# Fitting a nanobody to a tRNA-binding region

A lysine on one of the target's loops sits between two of this nanobody's binding loops, touching both. The target is a tRNA-binding region from Alphaproteobacteria.

Target sequence: MSEAATISWADFEKVDIRSGTIVEAVPFPEARKPAYKLKIDFGEKIGIKKSSAQITRHYTPEQLIGKQVMAVVNFPPRQIGPFMSEVLTLGMPDEDGEVVLAAIDKPVPNGGKLF

Starting nanobody: QVQLQESGGGLVQPGGSLRLSCAASGRAFIGYDMGWFRQAPGKGREFVASISANGRTTDYTDSVKGRFTISRDNAKNTMYLQMNNLKPEDTATYYCARFESGEDPFKESYVDHWGQGTQVTVSS

The predicted pose of the binder on its target:
């Protein structure tokens, strides 16, 4: 079925998803939709990366510092006004269309690969 | 599979009102920014209005500001366009549109699904 075609393991491996810890969260006033600018620590090999995320309804910056998240790290960087977004922080919408972060259940090392 | 179905178009006198609806099938509505575009005969399709996934950010083309209101009801998987004080230049086929996820501008190039269209005719 073309709309519901299955994927291969190789297709899944193309998307590089890593664990990281949020070390900075500040408002992003230049964004069209309410958002934070994040800095996320993905460990020594990958380093600290920047991301924008539309998570202002459910999260305060104070709640975000120290939180482990999942992000796609192998997209090309994207310029959003003056901000260069380097990774896609992962989440899903709740019933009101507000983003809820994909959580890491127990602590893991930063930079761990999702498989 | 995403399907978008518009309704609520029709023939109306100048100064009248219509309310367009866009019903989405499946789970392809919640979490997506949505919008309305229109196309008059012999013209290109143009942006009319957009609404963010959570319903709190809206945008309108200048010619409809103050007359049109976009809204959404996520529980019903439905988006609306309330059109007041209609003018002959609003005559067009109106299309429901779903945008790709992201922070990009609400442009036609970011539409990943279109509805079939509903005709609005404002007789002069």
């Amino acid at each position: 079925m073309s709309e519901a075609a299955t994927i291969s393991w190789a297709d899944f491996e193309k998307v590089d998803i890593r664990s990281g810890t949020i070390v900075e969260a500040v408002p992003f006033p230049e964004a069209r939709k309410p958002a934070y600018k994040l800095k996320i620590d993905f460990g020594e090999k990958i380093g600290i990366k920047k991301s924008s995320a539309q998570i202002t309804r459910h999260y305060t910056p104070e709640q975000l510092i120290g939180k482990q998240v999942m992000a796609v790290v192998n997209f090309p960087p994207r310029q959003i006004g003056p901000f260069m977004s380097e990774v896609l922080t992962l989440g899903m919408p709740d019933e009101d269309g507000e983003v809820v972060l994909a959580a890491i259940d127990k602590p893991v090392p930063n930079g761990g690969k999702l498989f | 599979q995403v399907q978008l179905q518009e309704s609520g178009g029709g023939l109306v006198q100048p100064g009248g009102s219509l309310r367009l609806s866009c019903a989405a099938s499946g789970r392809a509505f919640i979490g997506y920014d949505m919008g309305w575009f229109r196309q008059a005969p012999g013209k290109g399709r143009e942006f009319v209005a957009s609404i963010s996934a959570n319903g709190r950010t809206t945008d309108y083309t200048d010619s409809v500001k103050g007359r049109f209101t976009i809204s959404r009801d996520n529980a019903k998987n439905t988006m609306y366009l309330q059109m007041n004080n209609l003018k002959p230049e609003d005559t067009a086929t109106y299309y429901c549109a779903r945008f790709e996820s992201g922070e990009d501008p609400f442009k036609e190039s970011y539409v990943d699904h279109w509805g079939q269209g509903t005709q609005v005719t404002v007789s002069s």

Numbering runs sequentially along each chain, with no antibody scheme. All structures and outcomes here are computed, and no affinity is measured.

The lysine is target K33, which forms a salt bridge with binder D33 in CDR1 and touches binder T57 in CDR2. Binder N54 and R56 meet target E98, while binder I30 and E103 rest on target P93 and I80, respectively. Each step mutates the binder's parent sequence, meaning the best design so far.

## Step 1

In CDR3, neither F99 nor P105 makes steady contact with the target. True or false: with F99->Y and P105->D, the binder is predicted to bind less well than the parent sequence.

Prediction: False; it binds better, and both mutations carry forward. D105 forms a salt bridge with target R32, while Y99 stays out of contact. Nearby, binder E103 and D104 gain hydrogen bonds to the target's R32–K33 loop. An acid plausibly suits this basic loop, though neither mutation is tested alone.

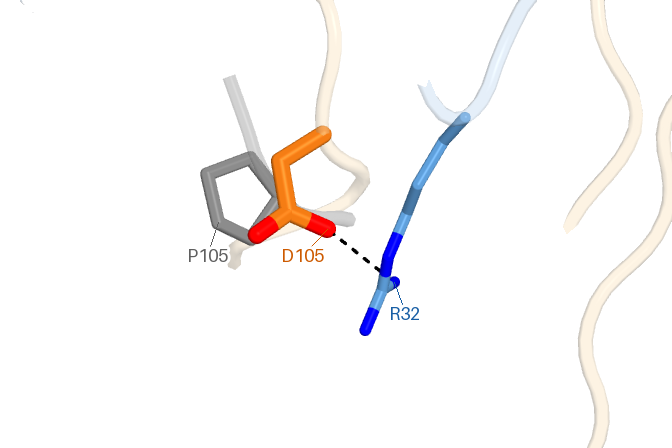
P105->D beside target R32, with the old side chain gray, the new one orange and target residues blue. The close-ups each come from a single predicted structure, whose polar contacts are dashed; the text counts only contacts that most of the models share.

## Step 2

Binder I30 grazes target P93 and its neighbors, R56 pairs with target E98, and D105 pairs with target R32. Does the I30->R, R56->P, D105->F variant show enhanced predicted affinity over the parent sequence?

Prediction: No, greatly diminished, with no reliable bound pose. Removing the charged partners of two salt bridges is a likely cause, and proline may also distort CDR2.

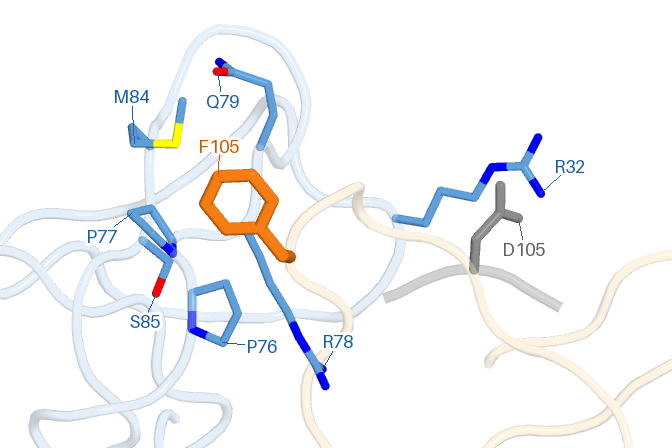
D105->F overlaid on the parent's pose, near target R32 and P76–Q79.

## Step 3

Binder D104 touches target A31, R32 and I80 and hydrogen-bonds to the backbone of R32 and K33. D105 pairs with target R32. How does the D104->Y, D105->Y variant compare with the parent sequence in predicted affinity?

Prediction: It falls far short, and no convincing complex emerges. Two large rings in place of small acids may crowd the CDR3 tip while weakening its attraction to a basic surface.

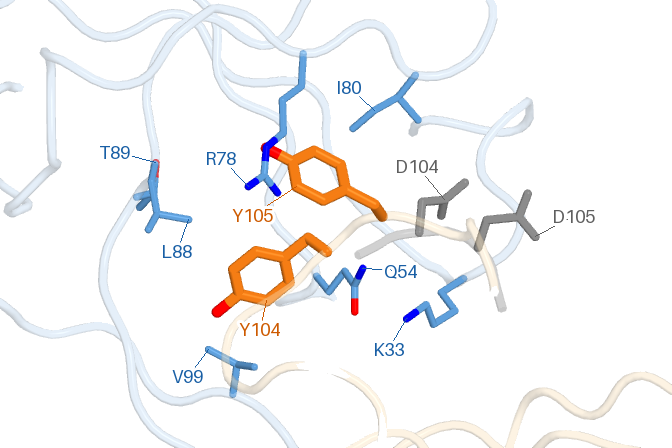
D104->Y and D105->Y overlaid on the parent's pose, with target K33, Q54, R78 and I80.

## Step 4

Binder D104 and D105 still lie against the target's R32 loop. Is the D104->G, D105->E variant expected to keep, gain or lose binding?

Prediction: Likely to keep it, so the parent sequence stays. G104 hydrogen-bonds to target K33 through its backbone, and E105 only brushes target G81. Binder E100 replaces E103 as the salt-bridge partner of target R78. This acidic loop can apparently rearrange and compensate.

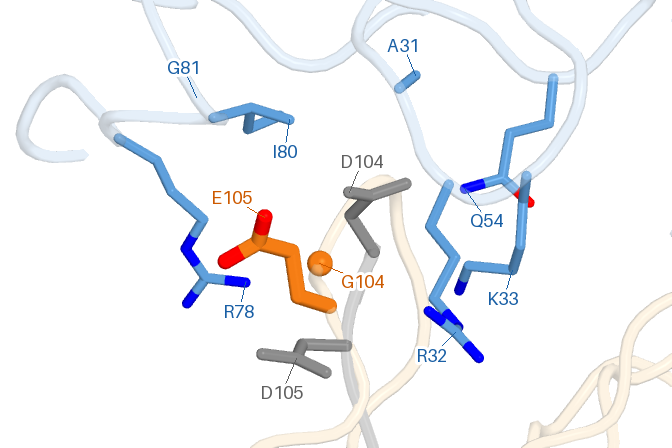
D104->G and D105->E, with target R32, K33, R78 and G81.

## Step 5

In CDR2, N54 hydrogen-bonds to target E98, and T57 rests against target K33. In what direction, if any, would N54->K with T57->Y move predicted binding?

Prediction: Sharply downward, leaving the binder without a dependable placement. Lysine could in principle pair with E98, but both new side chains are larger and may not fit.

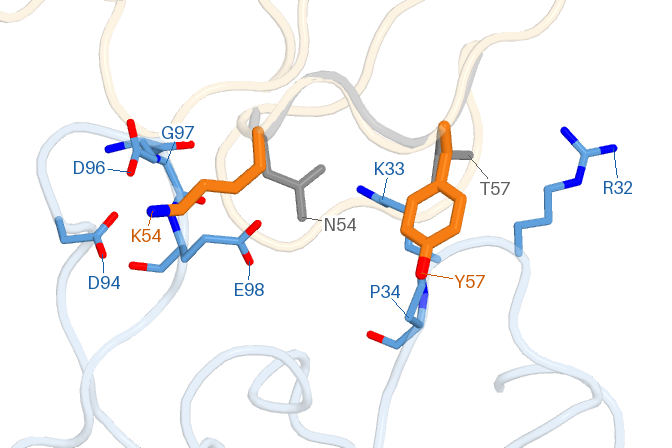
N54->K and T57->Y overlaid on the parent's pose, with target R32, K33 and E98.

## Step 6

T58 in CDR2 has no steady target contact, and G102 in CDR3 lightly touches target Q54 and R78. Does T58->I with G102->D impair predicted binding?

Prediction: No, it improves binding, and this variant becomes the parent sequence. I58 makes no steady contact and D102 only skims target L88, so direct contacts do not explain the gain. Extra negative charge near the target's basic residues may help.

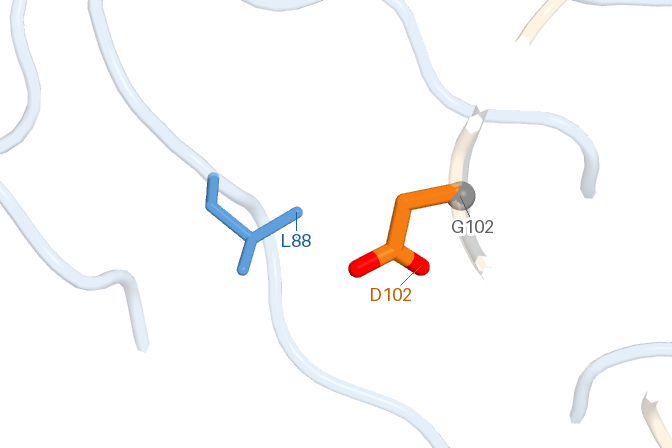
G102->D beside target L88.

## Step 7

Binder I30 lies on target P93, S52 grazes target K33, and N54 hydrogen-bonds to target E98. True or false: with I30->Y, S52->G and N54->D, the binder is predicted to bind less well than the parent sequence.

Prediction: True, far less well, and its pose is uncertain. Aspartate would replace a hydrogen-bond donor with a negative charge facing E98, though the other mutations may contribute.

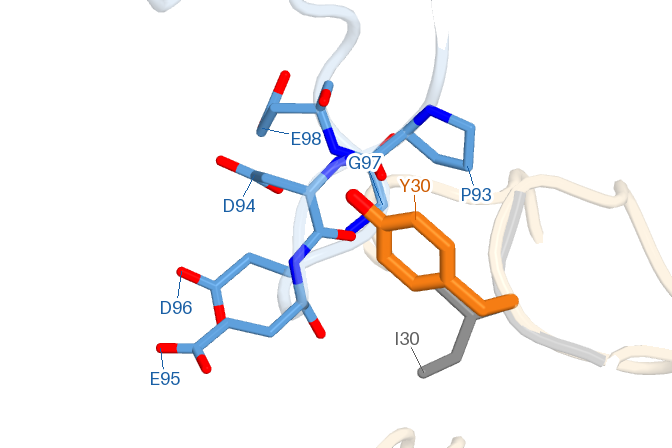
I30->Y overlaid on the parent's pose, beside target P93–E98.

## Step 8

Along CDR2, N54 meets target E98, T57 touches target K33, and D59 forms a salt bridge with target R32. Does the N54->H, T57->D, D59->E variant show enhanced predicted affinity?

Prediction: No, much diminished, with no trustworthy pose. Acids near K33 and R32 look reasonable by charge, so shape may matter more here. The histidine ring is one suspect among three.

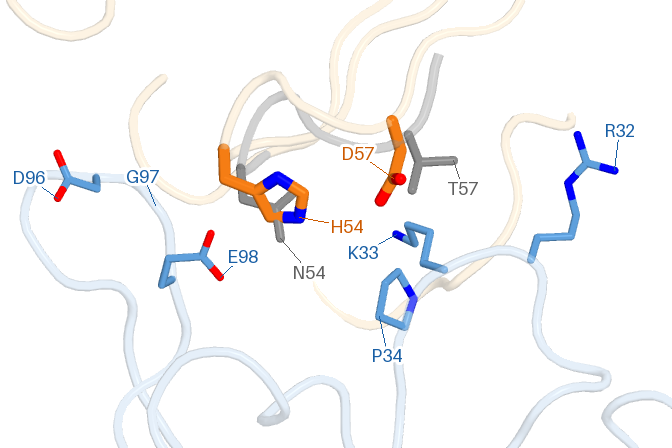
N54->H and T57->D, with target R32, K33 and E98.

## Step 9

Binder S52 just reaches target K33, and N54 holds its hydrogen bond to target E98. How does the S52->N, N54->R variant compare with the parent sequence in predicted affinity?

Prediction: It falls well short and finds no clear docking position. As with lysine earlier, a charge opposite to E98 is not enough, perhaps because the side chain is too long. N52 adds bulk too.

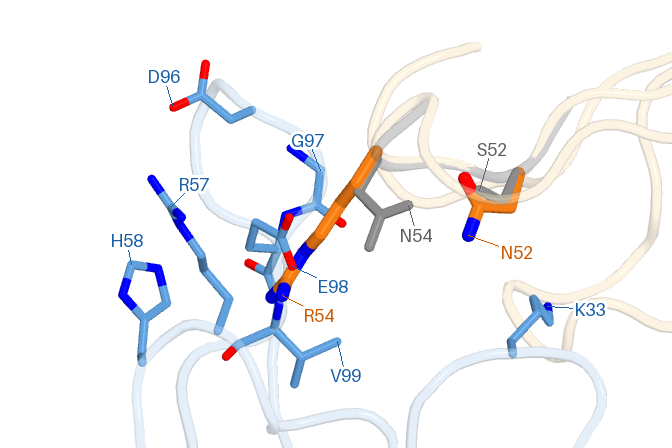
S52->N and N54->R overlaid on the parent's pose, with target K33, R57 and E98.

## Step 10

Binder D33 forms a salt bridge with target K33, and D102 skims target L88. Is the D33->M, D102->I variant expected to keep, gain or lose binding?

Prediction: Likely to lose much of it, with no credible complex. Neither hydrophobic side chain can balance a positive charge, so target K33 probably lacks a partner it needs.

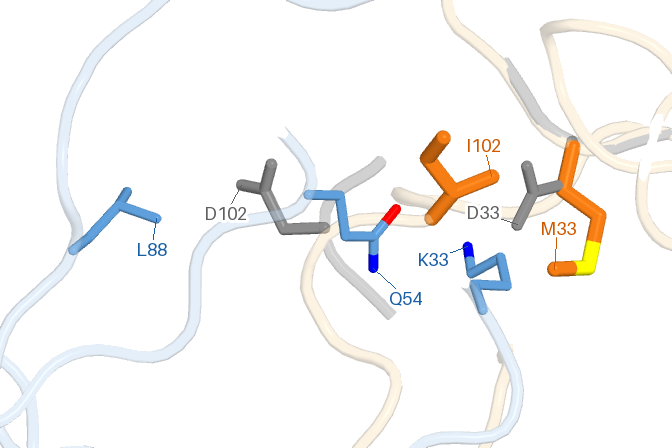
D33->M and D102->I overlaid on the parent's pose, with target K33, Q54 and L88.

## Step 11

Binder I30 touches target P93 and N54 hydrogen-bonds to target E98. Binder E103 pairs with target R78, and its backbone bonds to target K33. In what direction, if any, would I30->L, N54->S and E103->T move predicted binding?

Prediction: It stays about level, and the mutations are not kept. L30 and S54 preserve the old contacts, suggesting that a small, neutral hydrogen-bond donor suits position 54. T103 gives up R78 but hydrogen-bonds to target K33 and Q54, while binder D104 loses contacts with target A31 and R32. These shifts may cancel out.

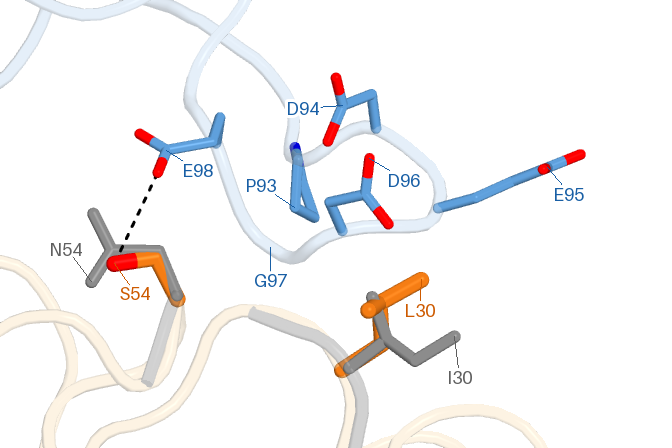
I30->L and N54->S beside target P93–E98.

## Step 12

Binder R56 pairs with target E98, and F106 in CDR3 brushes target R32 and K33. Does R56->K with F106->L impair predicted binding?

Prediction: No; binding is left intact, and the parent sequence stands. K56 keeps the salt bridge, although it sits near the like-charged target R57. L106 rests on target R32, whose salt bridge passes from binder D105 to D33. Preserving these charge pairings probably explains the tolerance.

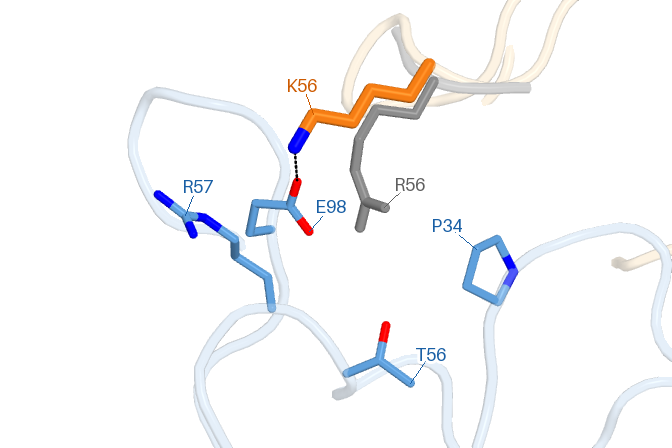
R56->K, with target R57 and E98.

## Step 13

Binder T57 touches target K33, while E103 bonds to K33 through its backbone and pairs with target R78. True or false: with T57->N and E103->D, the binder is predicted to bind less well than the parent sequence.

Prediction: True, and by a wide margin, although a pose remains. N57 still touches K33, the shorter D103 pairs with K33 instead of R78, and binder R56 lies close to target R57. Threonine at 103 also gives up R78 without such a drop, so these contacts do not fully explain the loss.

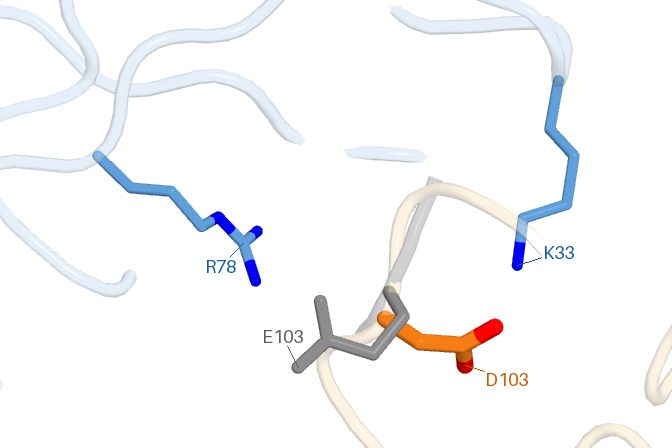
E103->D, with target K33 and R78.

## Step 14

In CDR3, S101 and Y110 have no steady target contact, while E103 engages target K33 and R78. Does the S101->L, E103->T, Y110->D variant show enhanced predicted affinity?

Prediction: Yes, enhanced, and all three mutations carry forward. T103 hydrogen-bonds to target K33 through its side chain and to K33 and Q54 through its backbone. Binder D104 now pairs with target R78. L101 and D110 stay out of contact but may shape the loop. T103 also appears in the level result of step 11, so it cannot take sole credit.

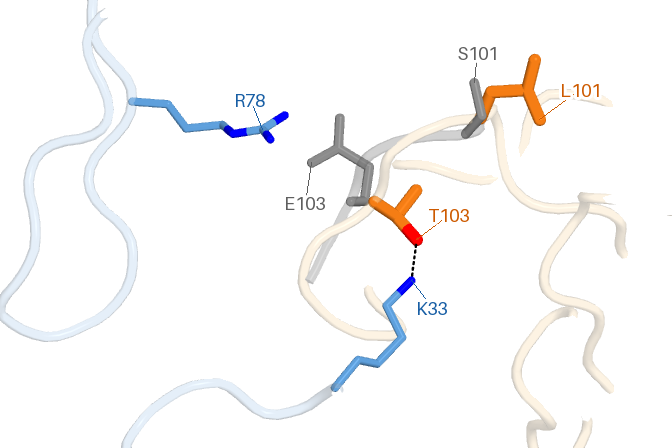
E103->T and S101->L, with target K33 and R78.

## Step 15

Binder G31 grazes target P93 and G97. D102 now forms a salt bridge and a backbone hydrogen bond with target R78, and T103 bonds to target K33 and Q54. How does the G31->E, D102->E, T103->M variant compare with the parent sequence in predicted affinity?

Prediction: It falls far short, with no settled pose. Methionine lacks threonine's hydroxyl, E102 may overreach, and E31 brings an acid toward the acidic target stretch D94–E98. Any of these could be responsible.

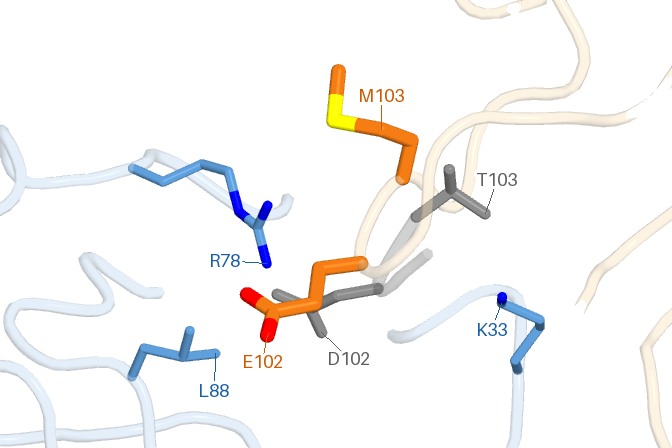
D102->E and T103->M overlaid on the parent's pose, with target K33, R78 and L88.

## Step 16

Binder N54 hydrogen-bonds to target E98, and F106 lightly touches target K33. Is the N54->D, F106->M variant expected to keep, gain or lose binding?

Prediction: Likely to lose a great deal, and the binder cannot be placed reliably. Position 106 tolerates leucine in step 12, while D54 also features in the loss at step 7. Repulsion from E98 is therefore the likelier cause.

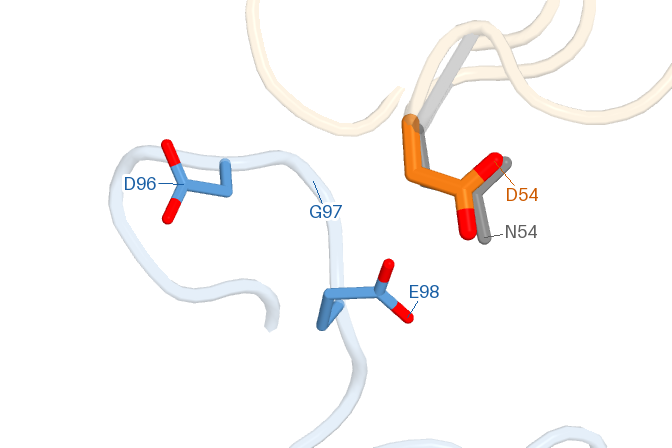
N54->D overlaid on the parent's pose, beside target D96, G97 and E98.

## The best design

The step 14 variant is the overall best, carrying T58->I, F99->Y, S101->L, G102->D, E103->T, P105->D and Y110->D. It is predicted to bind far better than the starting nanobody, with moderate confidence in the modelled interface.

Final sequence: QVQLQESGGGLVQPGGSLRLSCAASGRAFIGYDMGWFRQAPGKGREFVASISANGRTIDYTDSVKGRFTISRDNAKNTMYLQMNNLKPEDTATYYCARYELDTDDFKESDVDHWGQGTQVTVSS

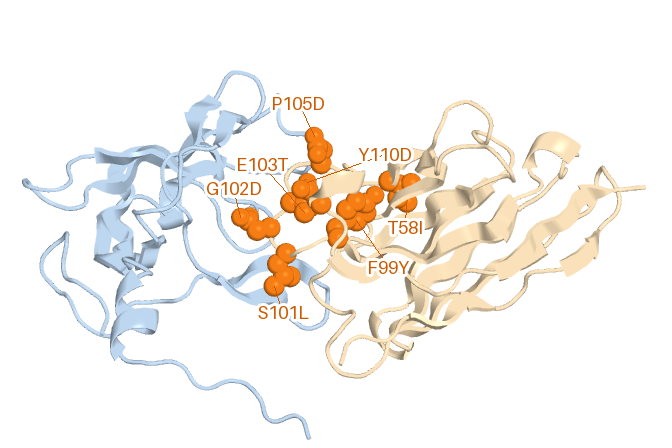
The final complex, with the target pale blue, the binder pale orange and side chains that differ from the start as orange spheres.

## What this target wants

The predictions favor short acids facing the target's basic residues: binder D33 at K33, D59 at R32, and D102 and D104 at R78. They favor threonine at binder 103 for hydrogen bonds to target K33 and Q54, and at 57 for contact with target R32 and K33.

At target E98, they favor a small, neutral donor at binder 54 (asparagine or serine) and a positive side chain at 56 (arginine or lysine). Isoleucine or leucine suits binder 30, near target P93–E95.

Every step combines mutations, so individual penalties remain inferences. The predictions argue against charged or bulky residues at binder 54, replacing T57, aromatic rings at 104 and 105, and hydrophobic replacements for the residues that meet target K33 and R78.